The target is a VapC family toxin from Alphaproteobacteria, part of a type II toxin-antitoxin system. The site is a patch of helices and loops that mixes charged side chains with small hydrophobic ones, and the binder is a nanobody.

Target sequence: MYFDGTTLITLLADPDRAAAALVGAHRRFTSPLAVIEVLAARPDAGVTEFLDAQGIELRDMPPAHRLVEFAQAEGGADVGRLLHGACAAYYEAEVFVLPPQV

Starting nanobody: QVQLQESGGGLVAAGGSLRLSCAASGNSLRRYRMGWYRQAPGKERELVASINNDGDANYADSVKGRFTISRDNAKNTVYLAMASLKPEDTAVYYCAARAFWQIVDPELGEEYYQYWGQGTQVTVSS

Here is the predicted structure of the unmutated complex.
Amino acid sequence: MYFDGTTLITLLADPDRAAAALVGAHRRFTSPLAVIEVLAARPDAGVTEFLDAQGIELRDMPPAHRLVEFAQAEGGADVGRLLHGACAAYYEAEVFVLPPQV
Amino acid sequence: QVQLQESGGGLVAAGGSLRLSCAASGNSLRRYRMGWYRQAPGKERELVASINNDGDANYADSVKGRFTISRDNAKNTVYLAMASLKPEDTAVYYCAARAFWQIVDPELGEEYYQYWGQGTQVTVSS
Repeated sequence: MYFDGTTLITLLADPDRAAAALVGAHRRFTSPLAVIEVLAARPDAGVTEFLDAQGIELRDMPPAHRLVEFAQAEGGADVGRLLHGACAAYYEAEVFVLPPQV
Repeated sequence: QVQLQESGGGLVAAGGSLRLSCAASGNSLRRYRMGWYRQAPGKERELVASINNDGDANYADSVKGRFTISRDNAKNTVYLAMASLKPEDTAVYYCAARAFWQIVDPELGEEYYQYWGQGTQVTVSS
């Protein structure tokens, strides 16, 4: 499962929801882009401690040619969605979607 | 672009077994969640099972314990093993694929699956 910045921000804000939502999520990854998005929104967030506690591996961004190839193929999305999509495609990891509360 | 072709449908007696196959071409399935849907006459199309690349599978309650979804990435193929078949399992069965980077909105349902097969008929006689 690949975790984008919006998801990490939400999980950081609600640790009990995080623990429940991640049950059964296999191979947990995120990227420097997602970490930067968290820190842009919450500069004092303990993102590194959170990733370690949840077993979420921080991996490198894909090689530049793979980002360009993905954007050429997928197009029509905003830059953030394209970059997260490229991470998911490169690592062969499905984007994690947090279930709605209630 | 992914093209999907179902096979293995047919007529089977109640309590019998059947194995559906979905062969993909045009792209590797390694980056796709694969699903099986079915549509009975006069009913809405419904999710039967889905599976990602890590083997995380989901099942409809009506088939849980009787049906098994699996995938063979080397053969670019997805399977649905159906056991203890009932007359209410009679439907056209569709294979579907969704890219791993596709954001899922729970309210959009089937619109998340980008590619669909033509369907294969399964008929369970009493």

Numbering runs sequentially along each chain, with no antibody scheme. The structures and outcomes here are all computed, and no affinity measurement backs them.

At the start, the binder's Arg33, Asn52 and Arg98 converge on target Glu94, and its Asp54 pairs with target Arg27. In CDR3, Phe100 makes a backbone hydrogen bond with target Val95, while Trp101 lies against the target's helices.

## Mutant 1: I103P, D105P

I103P with D105P is predicted to be favorable for binding. Ile103 packs on target Val95, whereas Pro103 only grazes target Arg81 and Val97. Asp105 has no steady contact, but Pro105 settles against target Val97. The prolines may stiffen CDR3, and a nonpolar ring suits a valine neighbor, though I can't separate their contributions. Both carry forward.

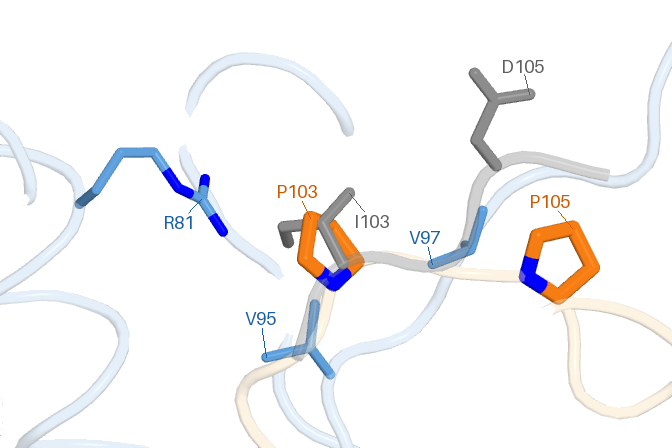
I103P and D105P near target Arg81, Val95 and Val97, with old side chains gray, new ones orange and target residues blue. Dashes in these pictures mark polar contacts in a single prediction; only those that persist from model to model count as bonds in the text.

## Mutant 2: R30K, D54E

It seems from the prediction that the R30K, D54E variant binds less strongly than the best design so far. Lys30 rests on target Glu92 as the arginine does, and Glu54 keeps the salt bridge to target Arg27. With charges and partners preserved, the contacts don't explain the drop.

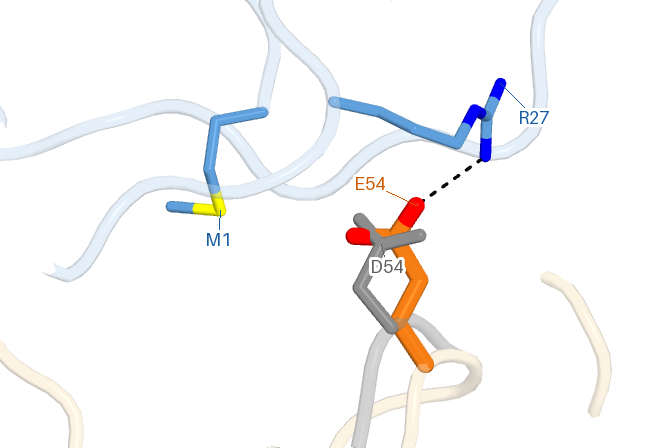
D54E with target Met1 and Arg27.

## Mutant 3: R30P, R31Y, F100G

The predicted effect of R30P, R31Y and F100G on binding is strongly negative. The mutant has no reliable docked position, so only the old contacts can guide us. Arg30 and Arg31 both lean on target Glu92, and Phe100 covers target Glu92, Ala93 and Glu94. Removing positive charge beside an acidic patch could hurt, as could swapping a ring for flexible glycine.

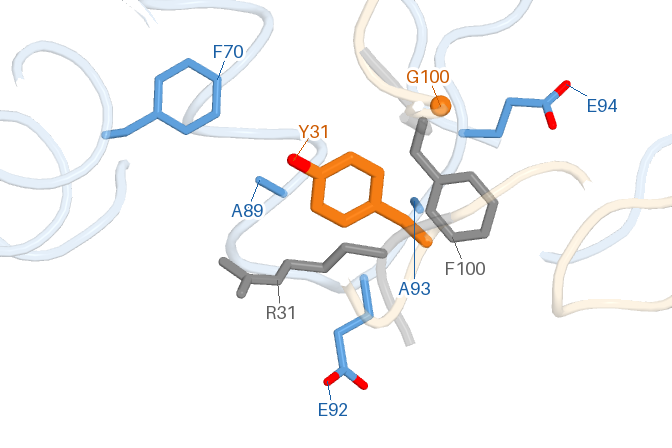
F100G and R31Y with target Phe70, Ala89, Glu92, Ala93 and Glu94.

## Mutant 4: R33K, D56T

I'd call R33K with D56T a big loser for predicted binding, and its placement is uncertain. In the best design so far, Arg33 forms a salt bridge with target Glu94, while Asp56 just brushes target Met1. Lysine keeps the charge but lacks arginine's flat, branched hydrogen-bonding tip, which may matter here. The threonine could also contribute.

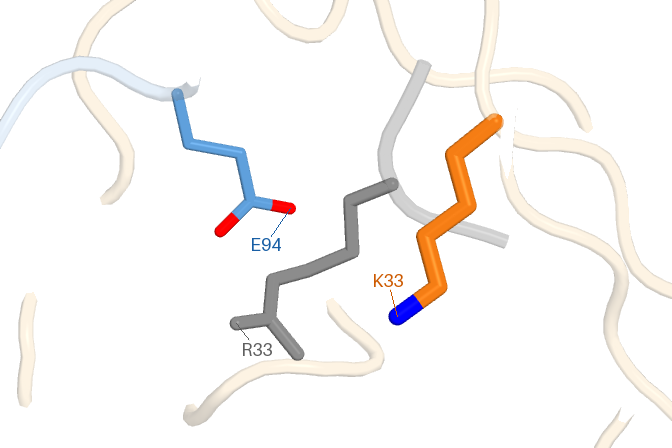
R33K with target Glu94.

## Mutant 5: R30L, R98M, P103R

The combination of R30L, R98M and P103R is predicted to be very unfavorable for binding. No dependable complex emerges. Methionine cannot replace Arg98's salt bridge to target Glu94, and leucine removes the charge beside target Glu92. Arg103 also puts a positive side chain where the proline skims target Arg81. Any of these could be responsible.

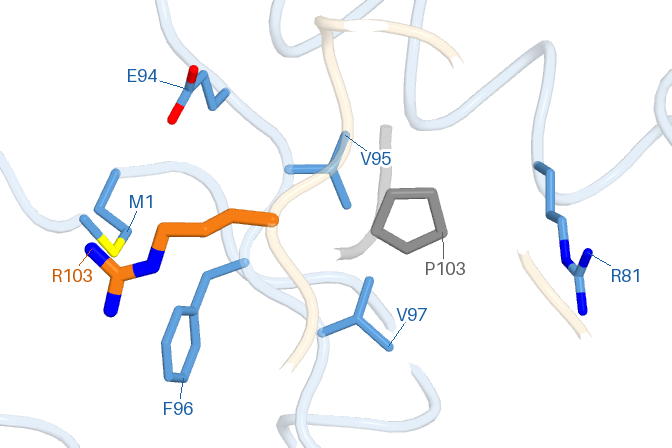
P103R with target Met1, Arg81, Glu94, Val95, Phe96 and Val97.

## Mutant 6: F100A, W101F

The F100A, W101F variant seems, in the model, to bind far less strongly than the best design so far, and it has no convincing fit. Trp101 packs against target Phe70, Glu74, Gly85 and Ala89, and hydrogen-bonds to that glutamate. Phenylalanine is smaller and has no ring NH to donate. Ala100 strips away neighboring bulk as well, so I suspect too little is left to fill the surface.

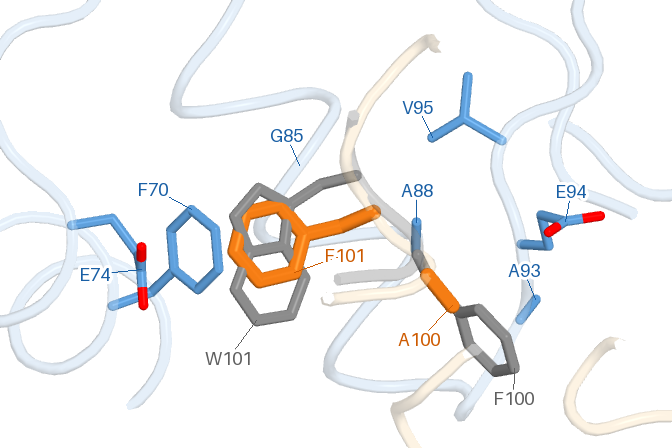
W101F and F100A with target Phe70, Glu74, Gly85, Ala88, Ala93, Glu94 and Val95.

## Mutant 7: R30K, R33N

The computed effect of R30K with R33N is strongly negative, leaving the binding mode unresolved. Asparagine is too short and neutral to reproduce Arg33's salt bridge with target Glu94. R30K, beside target Glu92, also appears in mutant 2, which keeps its pose. That points toward position 33 without isolating it.

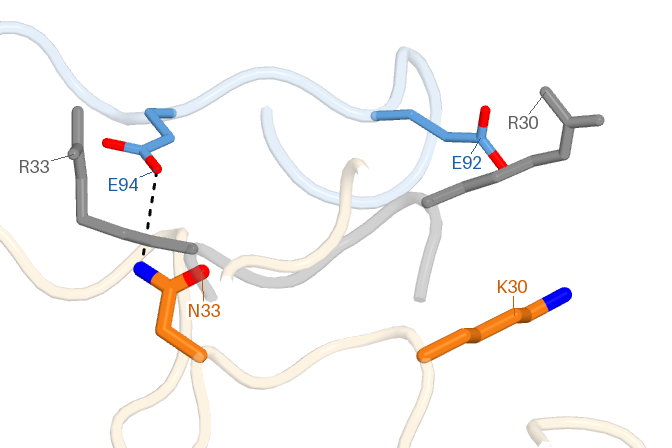
R33N and R30K with target Glu92 and Glu94.

## Mutant 8: R30S, D56N, R98F

I'd call R30S, D56N and R98F a heavy loser for modelled binding. The nanobody can't be placed with confidence. The changes affect Arg30's packing on target Glu92, Asp56's faint contact with target Met1, and Arg98's salt bridge to target Glu94. The last is my main suspect, since phenylalanine offers a carboxylate no countercharge.

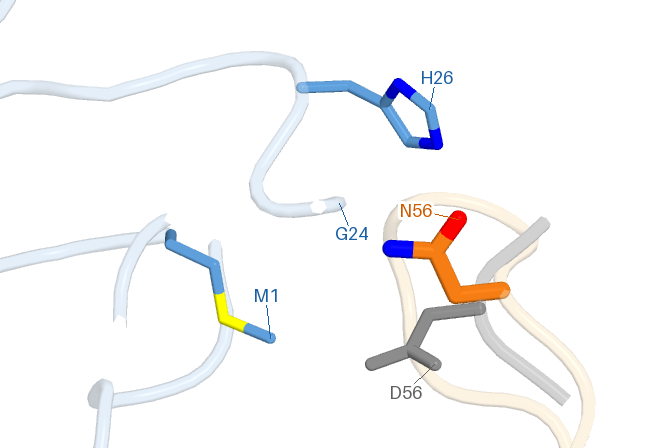
D56N, laid onto the earlier design's pose, with target Met1, Gly24 and His26.

## Mutant 9: F100M, Q102R, E107V

Together, F100M, Q102R and E107V are predicted to be favorable for binding. Met100 gives up the phenylalanine's contact with target Glu92, but still packs on target Ala93 and Glu94 and keeps the backbone bond to target Val95. Gln102 has no steady partner, whereas Arg102 forms a salt bridge with target Glu74. Neither glutamate nor valine at 107 makes a lasting contact in this comparison.

Elsewhere, the binder's Asn52, Asp56 and Pro106 gain packing on target Glu94, His26 and Val97, respectively. The new charge pair is an appealing explanation, but the credit belongs to the set, and all three changes carry forward.

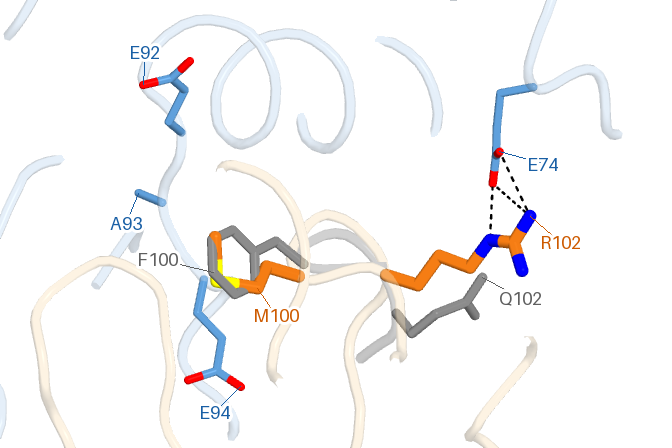
F100M and Q102R with target Glu74, Glu92, Ala93 and Glu94.

## Mutant 10: L29I, A57T

It seems the L29I, A57T variant binds more strongly than the best design so far, going by the prediction. Neither position makes a steady target contact before or after, so the contacts offer no explanation. The beta-branched side chains might adjust how CDR1 and CDR2 sit, but that is a guess. Both are kept.

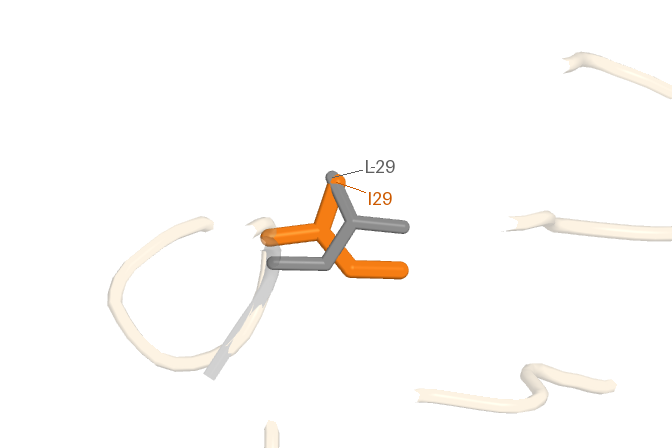
L29I, with no target residue close enough to be drawn.

## Mutant 11: R30S, D56E

The predicted effect of R30S with D56E is negative. In the best design so far, Arg30 now both packs on target Glu92 and forms a salt bridge with it. Ser30 offers only a hydrogen bond. Asp56 packs on and hydrogen-bonds to target His26, while the longer Glu56 bonds to that residue's backbone and also reaches target Met1 and Ala25. The wider reach may not make up for the lost charge pair.

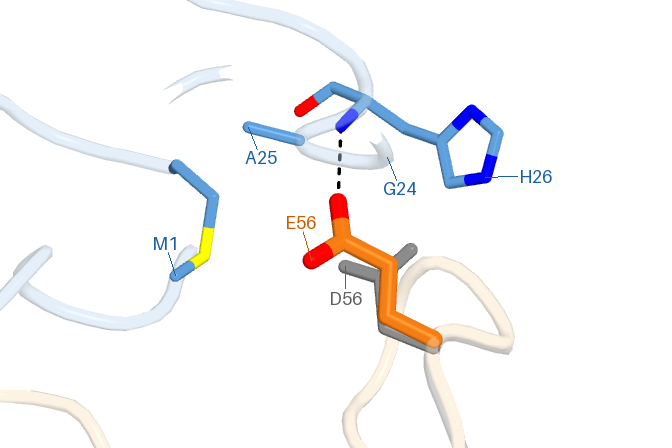
D56E with target Met1, Gly24, Ala25 and His26.

## Mutant 12: N52H, R102L

I'd call N52H with R102L a major loser for predicted binding, with no trustworthy pose. Leucine cannot maintain Arg102's salt bridge to target Glu74. Asn52 packs on and hydrogen-bonds to target Glu94, and a bulkier histidine may fit poorly around that closely attended glutamate.

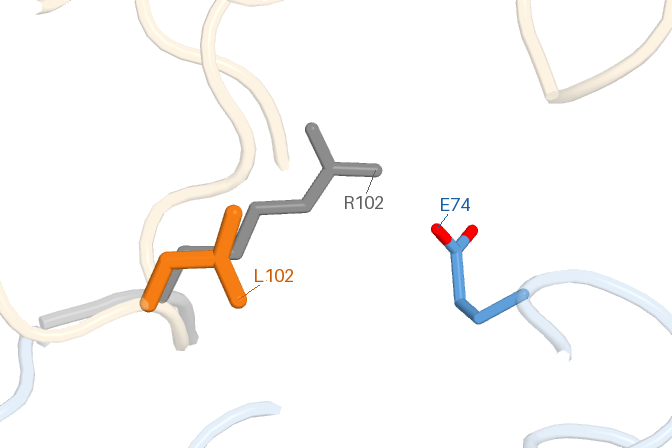
R102L with target Glu74.

## Mutant 13: R33D, D54N

R33D with D54N is computed to be very unfavorable for binding, and where the mutant sits is unclear. Asp33 replaces the positive partner of target Glu94 with a like charge. Asn54 neutralizes the partner of target Arg27. Spoiling charge pairing on both fronts probably explains the result.

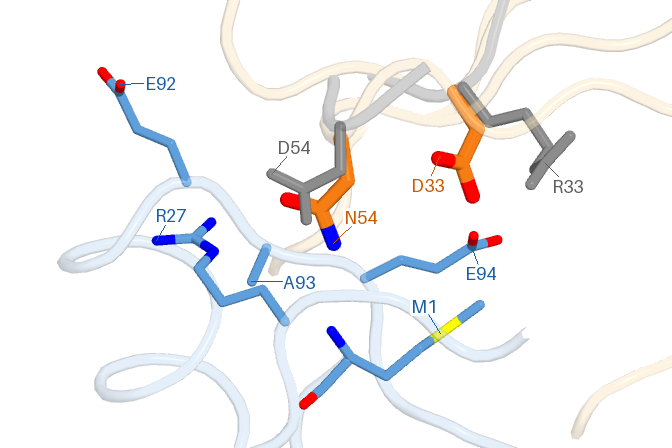
D54N and R33D, laid onto the earlier design's pose, with target Met1, Arg27, Glu92, Ala93 and Glu94.

## Mutant 14: R31I, R98G

In the prediction, the R31I, R98G variant seems to bind much less strongly than the best design so far, and it finds no settled orientation. Arg31 sits close to the like-charged target Arg66, but it also hydrogen-bonds to the backbone of target Ala89 and packs on Ala89 and Glu92. Isoleucine would lose that bond along with the repulsion. Gly98, meanwhile, removes a salt bridge to target Glu94.

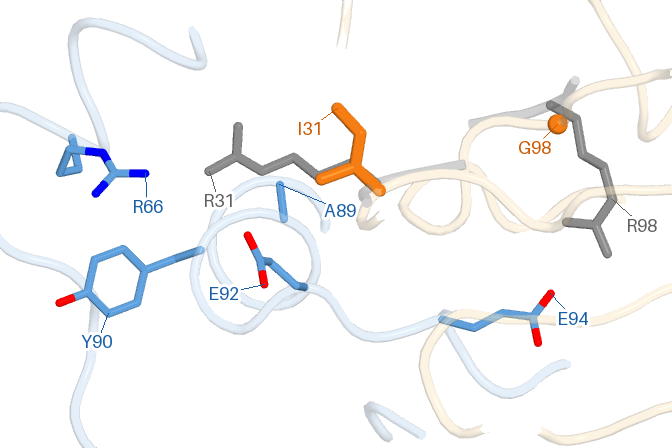
R31I and R98G with target Arg66, Ala89, Tyr90, Glu92 and Glu94.

## Mutant 15: D54Q, R102N

The modelled effect of D54Q with R102N is strongly negative. Gln54 reduces the salt bridge with target Arg27 to a hydrogen bond. Asn102 loses target Glu74 and only skims target Arg81 and Val95. The binder's Arg33, Asp56 and Val107 also lose their packing on target Glu94, His26 and Pro100, respectively. Neutral amides appear to be poor stand-ins for these charges, at least together.

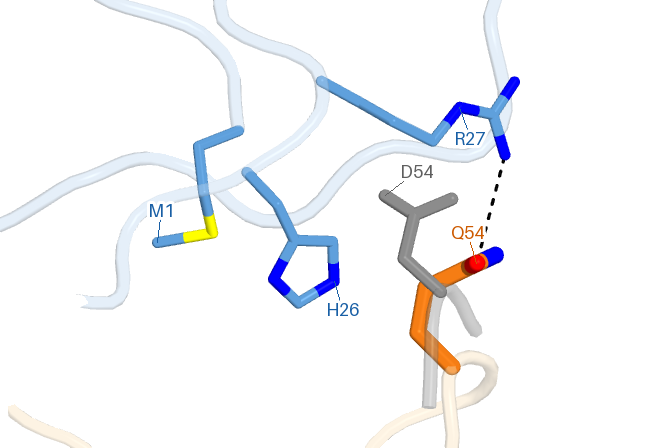
D54Q with target Met1, His26 and Arg27.

## Mutant 16: R30K, R31S, R102T

I'd call R30K, R31S and R102T a big loser for expected binding. Lys30 still touches target Glu92, but without the salt bridge. Ser31 escapes the repulsion from target Arg66, yet loses the bond to target Ala89 and hardly reaches Ala89 or Glu92. Thr102 gives up target Glu74 for a glancing contact with target Val95, and the binder's Val107 comes off target Pro100. The losses plausibly add up.

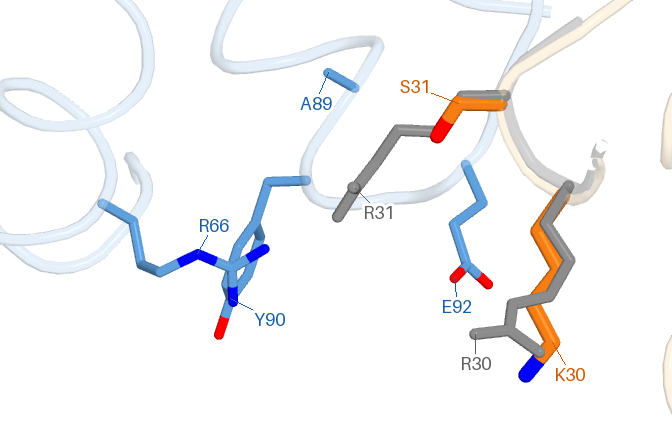
R31S and R30K with target Arg66, Ala89, Tyr90 and Glu92.

## Mutant 17: R31H, N52Q

R31H with N52Q is predicted to be very unfavorable for binding, and no credible arrangement results. Histidine probably can't match Arg31's reach to the backbone of target Ala89. Glutamine keeps Asn52's amide, but its extra length may misalign the hydrogen bond to target Glu94.

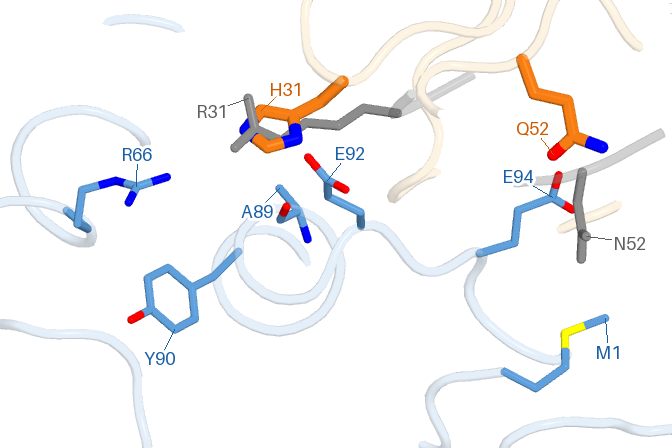
R31H and N52Q with target Met1, Arg66, Ala89, Tyr90, Glu92 and Glu94.

## The overall best design

Mutant 10 comes out on top, carrying L29I, A57T, F100M, Q102R, I103P, D105P and E107V. It is predicted to bind far better than the start, though confidence in its interface is only moderate.

Final sequence: QVQLQESGGGLVAAGGSLRLSCAASGNSIRRYRMGWYRQAPGKERELVASINNDGDTNYADSVKGRFTISRDNAKNTVYLAMASLKPEDTAVYYCAARAMWRPVPPVLGEEYYQYWGQGTQVTVSS

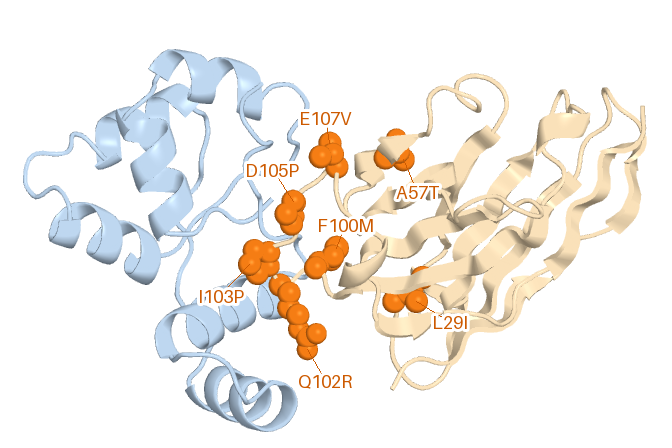
The whole final complex, with the target pale blue, the binder pale orange and side chains that differ from the start as orange spheres.

## What this target wants

The predictions favor matched charges across the site. Binder Arg33 and Arg98 pair with target Glu94, supported by a compact Asn52. Binder Arg30 pairs with target Glu92, Arg102 with target Glu74, and Asp54 with target Arg27. Binder Asp56 hydrogen-bonds to target His26, and Arg31 to the backbone of target Ala89, despite the nearby target Arg66.

They also favor nonpolar packing from CDR3: a large, hydrogen-bonding Trp101 against the target's helices, and a sizeable hydrophobic residue at 100, with its backbone bonded to target Val95. Further along, the binder's Pro103 rests on target Arg81, Pro106 on target Val97 and Pro99, and Val107 on target Pro100.

The predictions argue against neutralizing or reversing the paired charges, shrinking binder positions 100 and 101, or enlarging position 52. Even mutants with charge-preserving swaps, such as arginine to lysine, fare worse. Since every mutant combines changes, treat these as patterns rather than verdicts on single residues.